# Mutating a helical minibinder against a Lysobacter Hpt domain

The starting design is a 65-residue minibinder that rests its second and third helices against the target, an Hpt domain protein from Lysobacter.

Target sequence: MKTPGFEPLSRLLRGDAARVRRVLEVFARCTGEDLQQLDRAWASRDWATIGALTHKMKSGCLQIGETSAAEGLASIEREVSAGSADDTLGRIFATTRDELDGVMMRVIAYLAYPDEAGEA

Starting design: MSRKEEAEKRFDEDDDPPWFLNKLEELMREEGMSPEEMEEELNEIKLALVELIEAWREKKEKKRE

Structure prediction before any mutation:
């Protein structure tokens, strides 16, 4: 029995691999674009854009059940809103950014292997 | 209310994902789905996404205790 990622989403979609793939495809497209913009905003210290992107990406991570990544994004949003541009924000950003890479890798791997939902 | 508390409140209140559903619709059109197929698929996916968000909100309430 293979245990693919994103089980909460898959269970709620009744194991329908096509539906799971569509949700993950949307996530990968949107979050891939948002991550590029986030990196540019971070490099230029564009706090308003960082706040908006982390807020949006938080919603996307919740949509696919990646609650740990969503909590990191919420922490960035909170620190930016509080005006906390210090070493703590830098560490939270680095940690969360690495976690988002992991999420993207798992999404891409899932999409490459839509698989084995038929195993009983 | 501090800026941190305000950001947390906005996160808790933003539980409708219209941008995500709009992008799902775009994807399904690219796949050539009929309007009837798209309506059924959007309904099923919307219900699942709402449940994930509600489960997250319940965890946050329990952590507050």
């Amino acid at each position: 029995m293979k245990t693919p990622g994103f089980e909460p989403l898959s269970r709620l979609l009744r194991g329908d691999a096509a539906r799971v793939r569509r949700v993950l495809e949307v996530f990968a497209r949107c979050t891939g674009e948002d991550l590029q913009q986030l990196d540019r905003a971070w490099a230029s210290r564009d706090w308003a854009t960082i706040g908006a992107l982390t807020h949006k990406m938080k919603s996307g991570c919740l949509q696919i059940g990646e609650t740990s990544a969503a909590e990191g994004l919420a922490s960035i949003e909170r620190e930016v809103s509080a005006g906390s541009a210090d070493d703590t924000l830098g560490r939270i950003f680095a940690t969360t950014r690495d976690e988002l890479d992991g999420v993207m890798m798992r999404v891409i791997a899932y999409l490459a292997y839509p698989d084995e939902a038929g195993e009983a | 209310m501090s800026r941190k508390e305000e950001a947390e409140k906005r996160f808790d209140e933003d539980d409708d994902p219209p941008w995500f559903l709009n992008k799902l619709e775009e994807l399904m059109r690219e796949e050539g789905m009929s309007p009837e197929e798209m309506e059924e698929e959007l309904n099923e996916i919307k219900l699942a996404l709402v449940e994930l968000i509600e489960a997250w909100r319940e965890k946050k309430e329990k952590k507050r205790e």

On binder helix 2, Trp19 and Phe20 cover a patch that includes target Val23, Val26, Phe27 and Cys30. On helix 3, Glu41 pairs with target Arg19 and Arg22, while Ala48 and Leu52 lie against target Leu12.

All structures and binding outcomes here come from computation, not measurement. Each step mutates the template, the best binder so far, and is compared with it.

## Step 1. What happens when Phe20 goes to Tyr?

Prediction: Computed binding goes down. Phe20 nestles among target Val23, Val26, Phe27 and Gln63, but the Tyr variant cannot be placed reliably. This largely nonpolar patch probably accommodates a hydroxyl poorly.

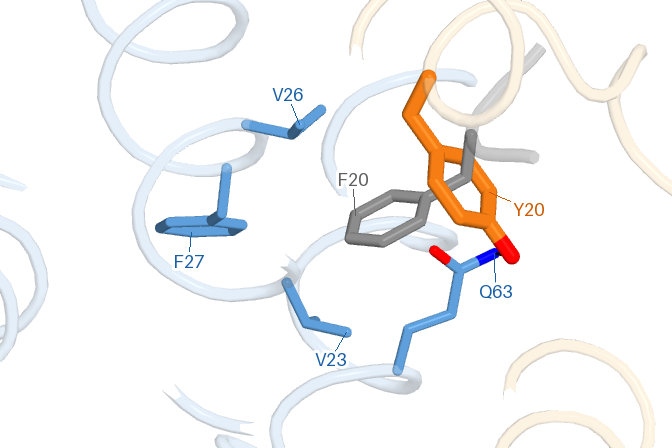
Phe20 to Tyr beside target Val23, Val26, Phe27 and Gln63, with the old side chain gray, the new one orange and target residues blue. In every panel, a dashed line is a polar contact in that particular model; the description keeps to bonds found in a majority of the models.

## Step 2. How does Glu41 to Asp fare?

Prediction: The mutation is predicted to be neutral and is not kept. The shorter acid still forms salt bridges with target Arg19 and Arg22, suggesting that charge matters more here than length.

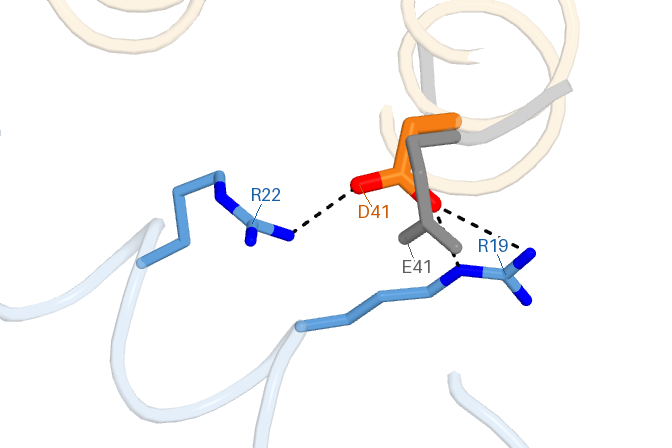
Glu41 to Asp with target Arg19 and Arg22.

## Step 3. What does Leu49 to Gln do in helix 3?

Prediction: It brings a predicted gain and enters the template. Leu only leans on target Gln63, whereas Gln also hydrogen-bonds to it. Leu52 picks up target Gly65 as well, so the benefit could lie in the local fit as much as in the new bond.

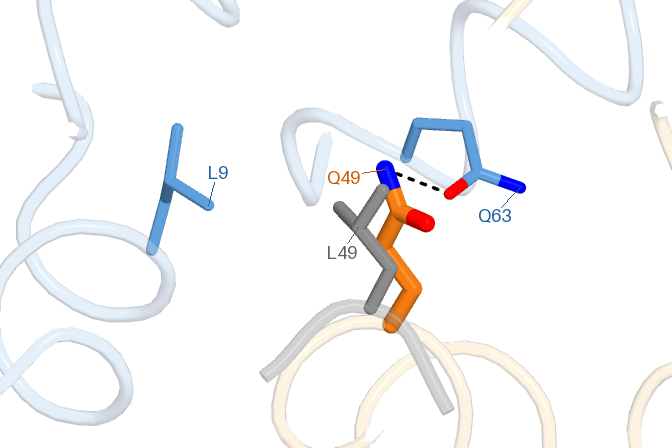
Leu49 to Gln with target Leu9 and Gln63.

## Step 4. What about Glu41 to Gln?

Prediction: This variant comes out behind in the prediction. Gln is about the size of Glu but uncharged, and it only grazes target Arg19 and Arg22. The missing salt bridges are the likely cause.

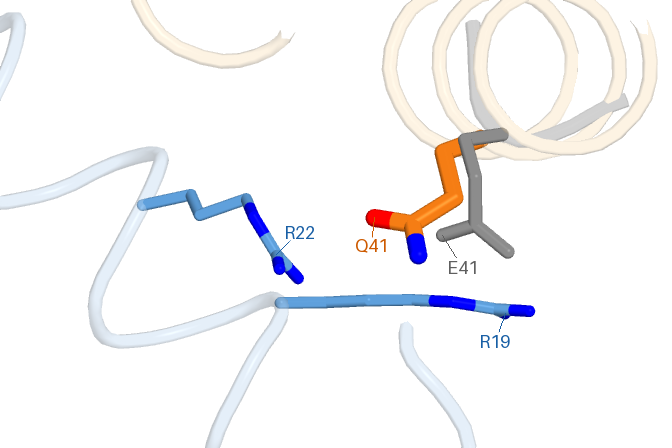
Glu41 to Gln beside target Arg19 and Arg22.

## Step 5. What follows from Glu30 to Lys in helix 2?

Prediction: Computed binding stays about level, and the template stands. Glu30 pairs with target Arg29 in the starting design but hardly reaches it in this template, and Lys finds no lasting partner. There seems to be little to lose by reversing this charge.

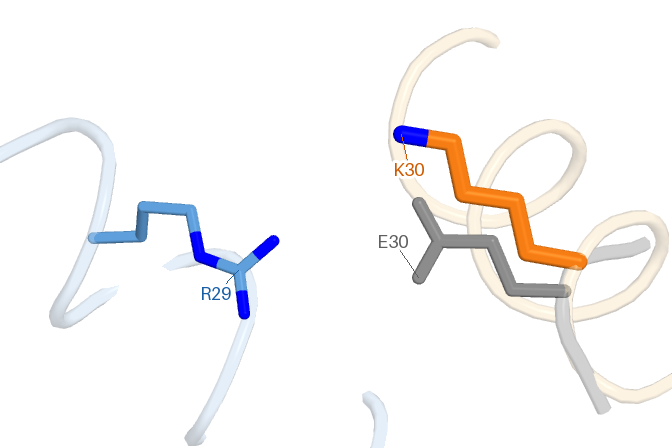
Glu30 to Lys near target Arg29.

## Step 6. How do Glu41 to Gln and Ala48 to Pro fare together?

Prediction: The pair is predicted to be strongly deleterious, and no dependable binding pose emerges. Gln41 alone does less damage, which implicates Pro48. Ala48 sits against target Leu12 and Leu13, where proline probably distorts binder helix 3.

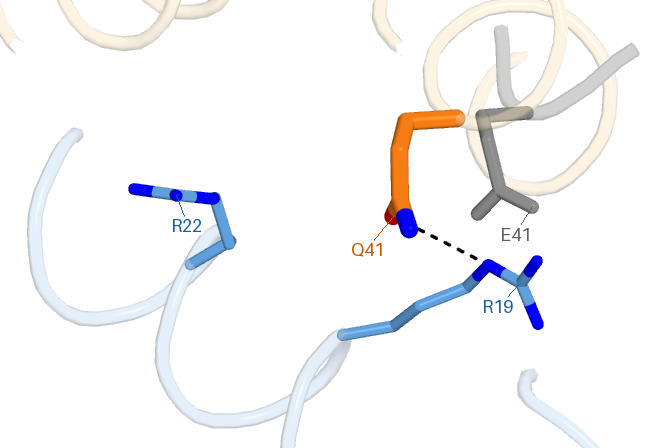
Glu41 to Gln, one of the paired mutations, with target Arg19 and Arg22.

## Step 7. What if Trp19 goes to Tyr and Gln49 to Leu?

Prediction: The result is a large predicted loss, with the binder's placement uncertain. Leu49 merely restores the starting residue, which allows a defined pose, so suspicion falls on Tyr19. Its smaller ring may not replace the broad indole of Trp against target Cys30, Lys56 and Gly60.

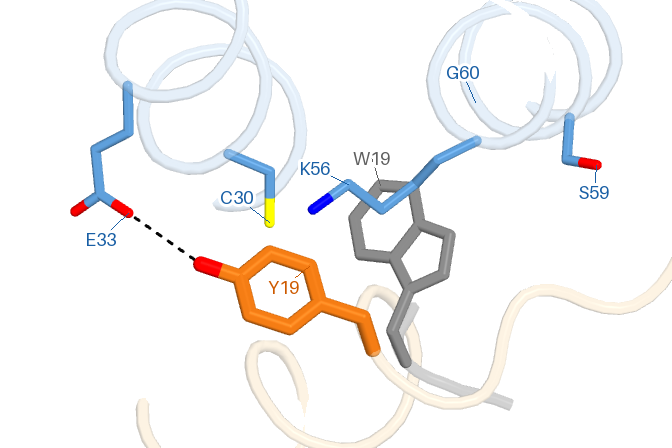
Trp19 to Tyr near target Cys30, Lys56 and Gly60.

## Step 8. What comes of Gln49 to Met with Glu51 to Gln?

Prediction: The combination is predicted to be harmless, though it is not adopted. Met49 gives up the hydrogen bond to target Gln63 but still touches that residue and reaches target Val23, perhaps a fair exchange. Gln51 lies against target Leu12 just as Glu does.

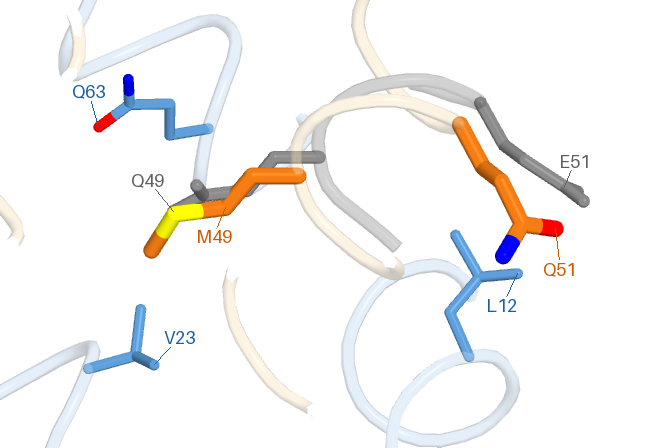
Gln49 to Met and Glu51 to Gln with target Leu12, Val23 and Gln63.

## Step 9. What is the effect of Pro17 to Ala with Ala55 to Arg?

Prediction: Computed binding goes up, and both mutations join the template. In helix 2, Pro17 rests on target Ser59, which Ala only brushes. In helix 3, Arg55 reaches target Leu12 where Ala has no stable contact, and Leu52 adds target Gln63 and Ile64. Fuller packing may explain the gain, but neither mutation can be credited alone.

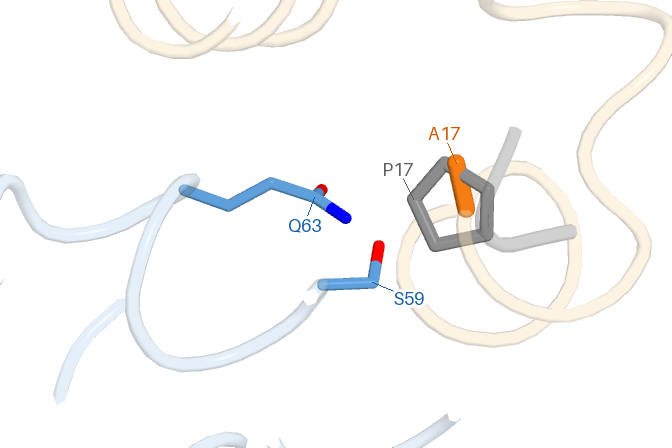
Pro17 to Ala beside target Ser59 and Gln63.

## Step 10. How about Glu41 to Lys with Leu52 to Gln?

Prediction: The variant comes out far behind in the prediction and has no trustworthy pose. Lys41 replaces the acid paired with target Arg19 by a like charge. Gln52 puts a polar amide into the pocket lined by target Pro8, Leu9, Leu12 and Ile64. Either could be responsible.

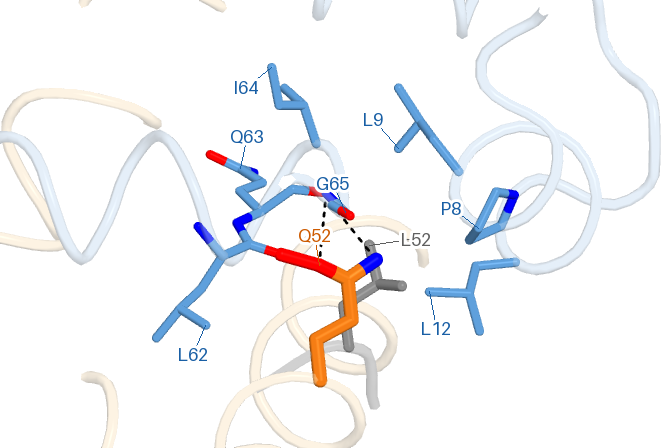
Leu52 to Gln among target Pro8, Leu9, Leu12 and Ile64.

## Step 11. What does Leu52 to Val do?

Prediction: It is predicted to be harmful. Val touches target Leu12 and Leu62 but lets go of Pro8, Leu9 and the stretch from Gln63 to Gly65. Though still hydrophobic, it appears too short to fill the pocket.

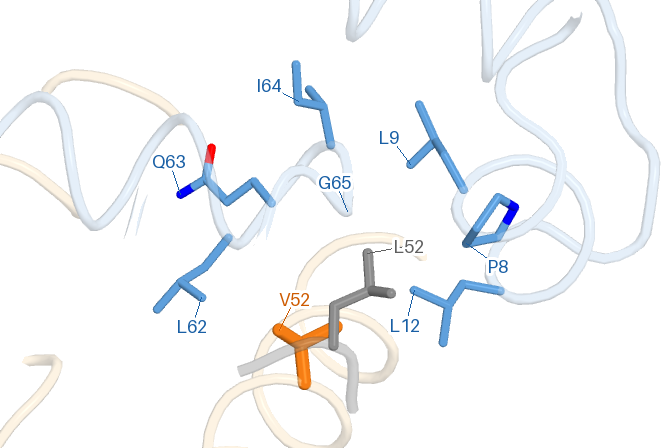
Leu52 to Val with target Pro8, Leu9, Leu12 and Leu62.

## Step 12. What happens with Lys60 to Asn, late in helix 3?

Prediction: There is little predicted change, so Lys stays. Asn removes a positive charge near target Arg78 and makes no persistent contact itself. The repulsion is presumably weak at this edge of the interface.

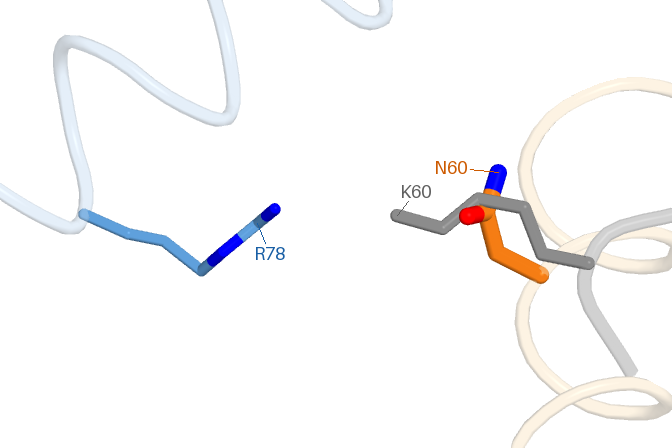
Lys60 to Asn near target Arg78.

## Step 13. How do Leu52 to Met and Arg55 to Met fare?

Prediction: Together they give a predicted loss. Met52 keeps much of the pocket but loses target Gln63 and Ile64, while Met55 scarcely meets target Leu12. Looser packing is a plausible cause, though the two effects cannot be separated.

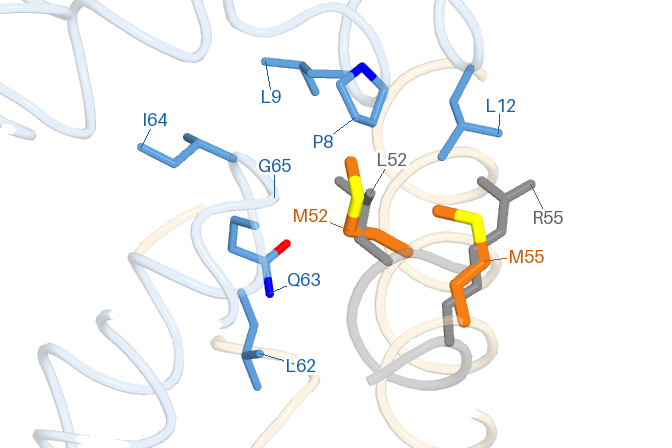
Leu52 to Met and Arg55 to Met with target Leu12, Gln63 and Ile64.

## Step 14. What does Pro18 to Gln do in helix 2?

Prediction: Computed binding goes up sharply, and Gln18 enters the template. Neither side chain holds a contact with the target, so direct contacts do not explain the gain. Binder Leu27 now lies against target Arg22, Glu25 and Val26, while several contacts with target Gln63 lapse. Removing proline may let helix 2 settle differently.

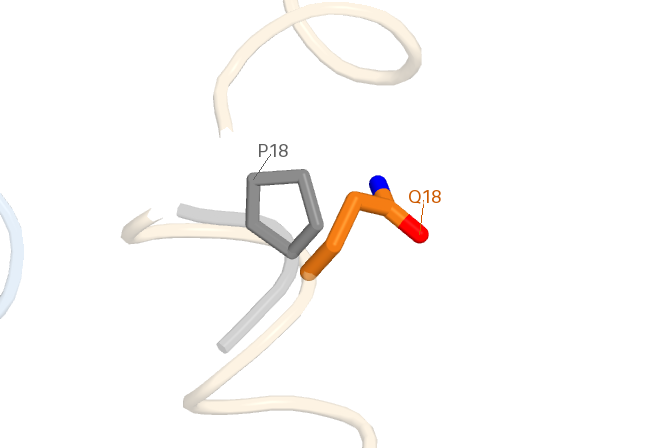
Pro18 to Gln, with no target residue close enough to be drawn.

## Step 15. What follows from Phe11 to Gln with Glu51 to Met?

Prediction: The pair is predicted to be very harmful. Phe11, in helix 1, only skims target Gln63, and Gln loses even that, while Met51 stays on target Leu12. These small differences do not account for the drop. An indirect shift is possible, since binder Asp16 leaves target Lys56 and Gln49 loses its hydrogen bond.

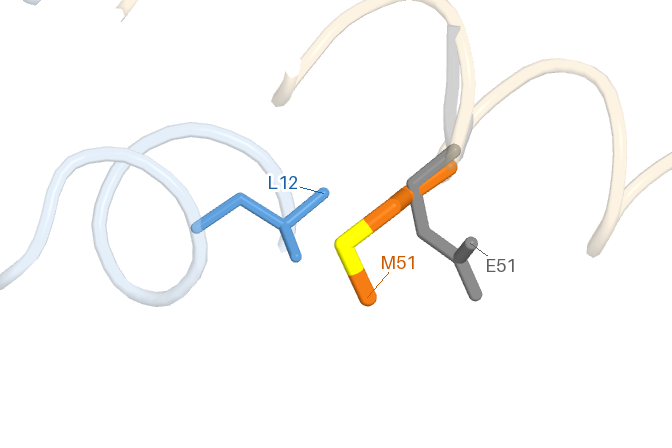
Glu51 to Met beside target Leu12.

## Step 16. What about Leu52 to Trp?

Prediction: Computed binding falls steeply. Trp touches the same target residues as Leu, but binder Ala48 parts from target Leu13, and Glu51 and Arg55 part from target Leu12. The bulky ring probably props helix 3 away from the surface.

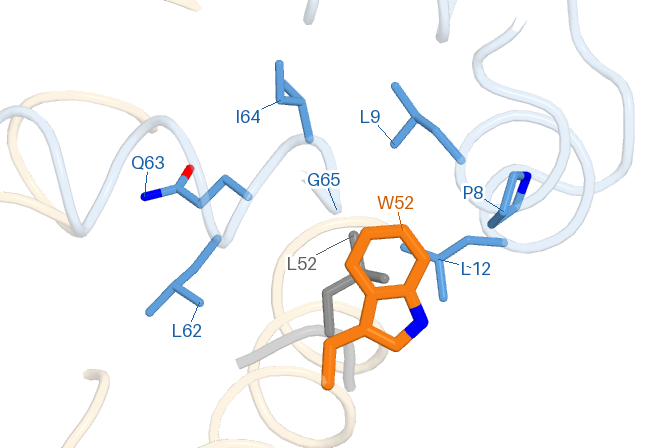
Leu52 to Trp among target Pro8, Leu9, Leu12, Ile64 and Gly65.

## Step 17. How does Gln49 to Phe fare?

Prediction: It comes out about even in the prediction, and Gln is retained. Like Met, Phe lies against target Val23 and Gln63 without a hydrogen bond. Extra nonpolar contact seems able to stand in for that bond.

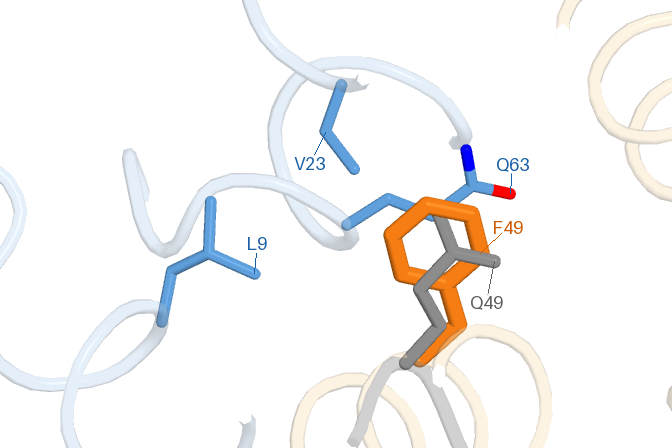
Gln49 to Phe with target Leu9, Val23 and Gln63.

## Step 18. What is the effect of Leu52 to Glu?

Prediction: The predicted loss is large. Glu retains only target Leu12 from the pocket, and binder Ala48 and Arg55 lose contacts too. Burying a carboxylate among nonpolar groups is costly, which likely drives it out.

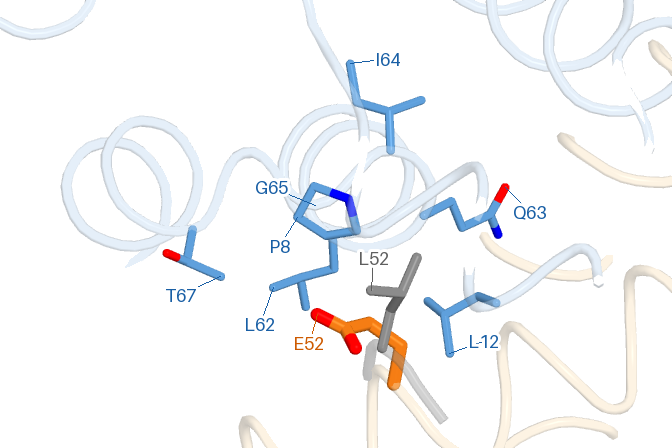
Leu52 to Glu with target Pro8, Leu12, Ile64 and Gly65.

## What does this target want from a binder?

The best design is the one from step 14, carrying Pro17 to Ala, Pro18 to Gln, Leu49 to Gln and Ala55 to Arg. It comes out far ahead of the start in the prediction, and its interface is modelled with confidence.

Final design: MSRKEEAEKRFDEDDDAQWFLNKLEELMREEGMSPEEMEEELNEIKLAQVELIERWREKKEKKRE

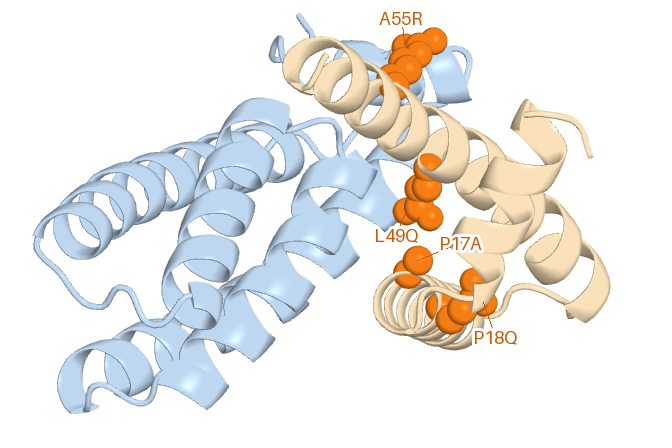
The final complex, with the target pale blue, the binder pale orange and side chains that differ from the start as orange spheres.

On binder helix 2, the predictions favor Trp19 against target Cys30 and Lys56, and Phe20 in the nonpolar patch around target Val23, Val26 and Phe27. They prefer Gln to Pro at position 18, apparently for indirect reasons.

On helix 3, they favor an acid at position 41, Glu or Asp, facing target Arg19 and Arg22. Position 52 needs a hydrophobic side chain of the right size, with Leu the best of those tried. At position 49, Gln does better than Leu, and Met or Phe appears to serve about as well. Arg55 adds packing on target Leu12, though its benefit is seen only together with Ala17. Positions 30 and 60 tolerate the changes tried.

The predictions argue against Tyr at 19 or 20, loss of the negative charge at 41, proline at 48, and a short, bulky or charged side chain at 52.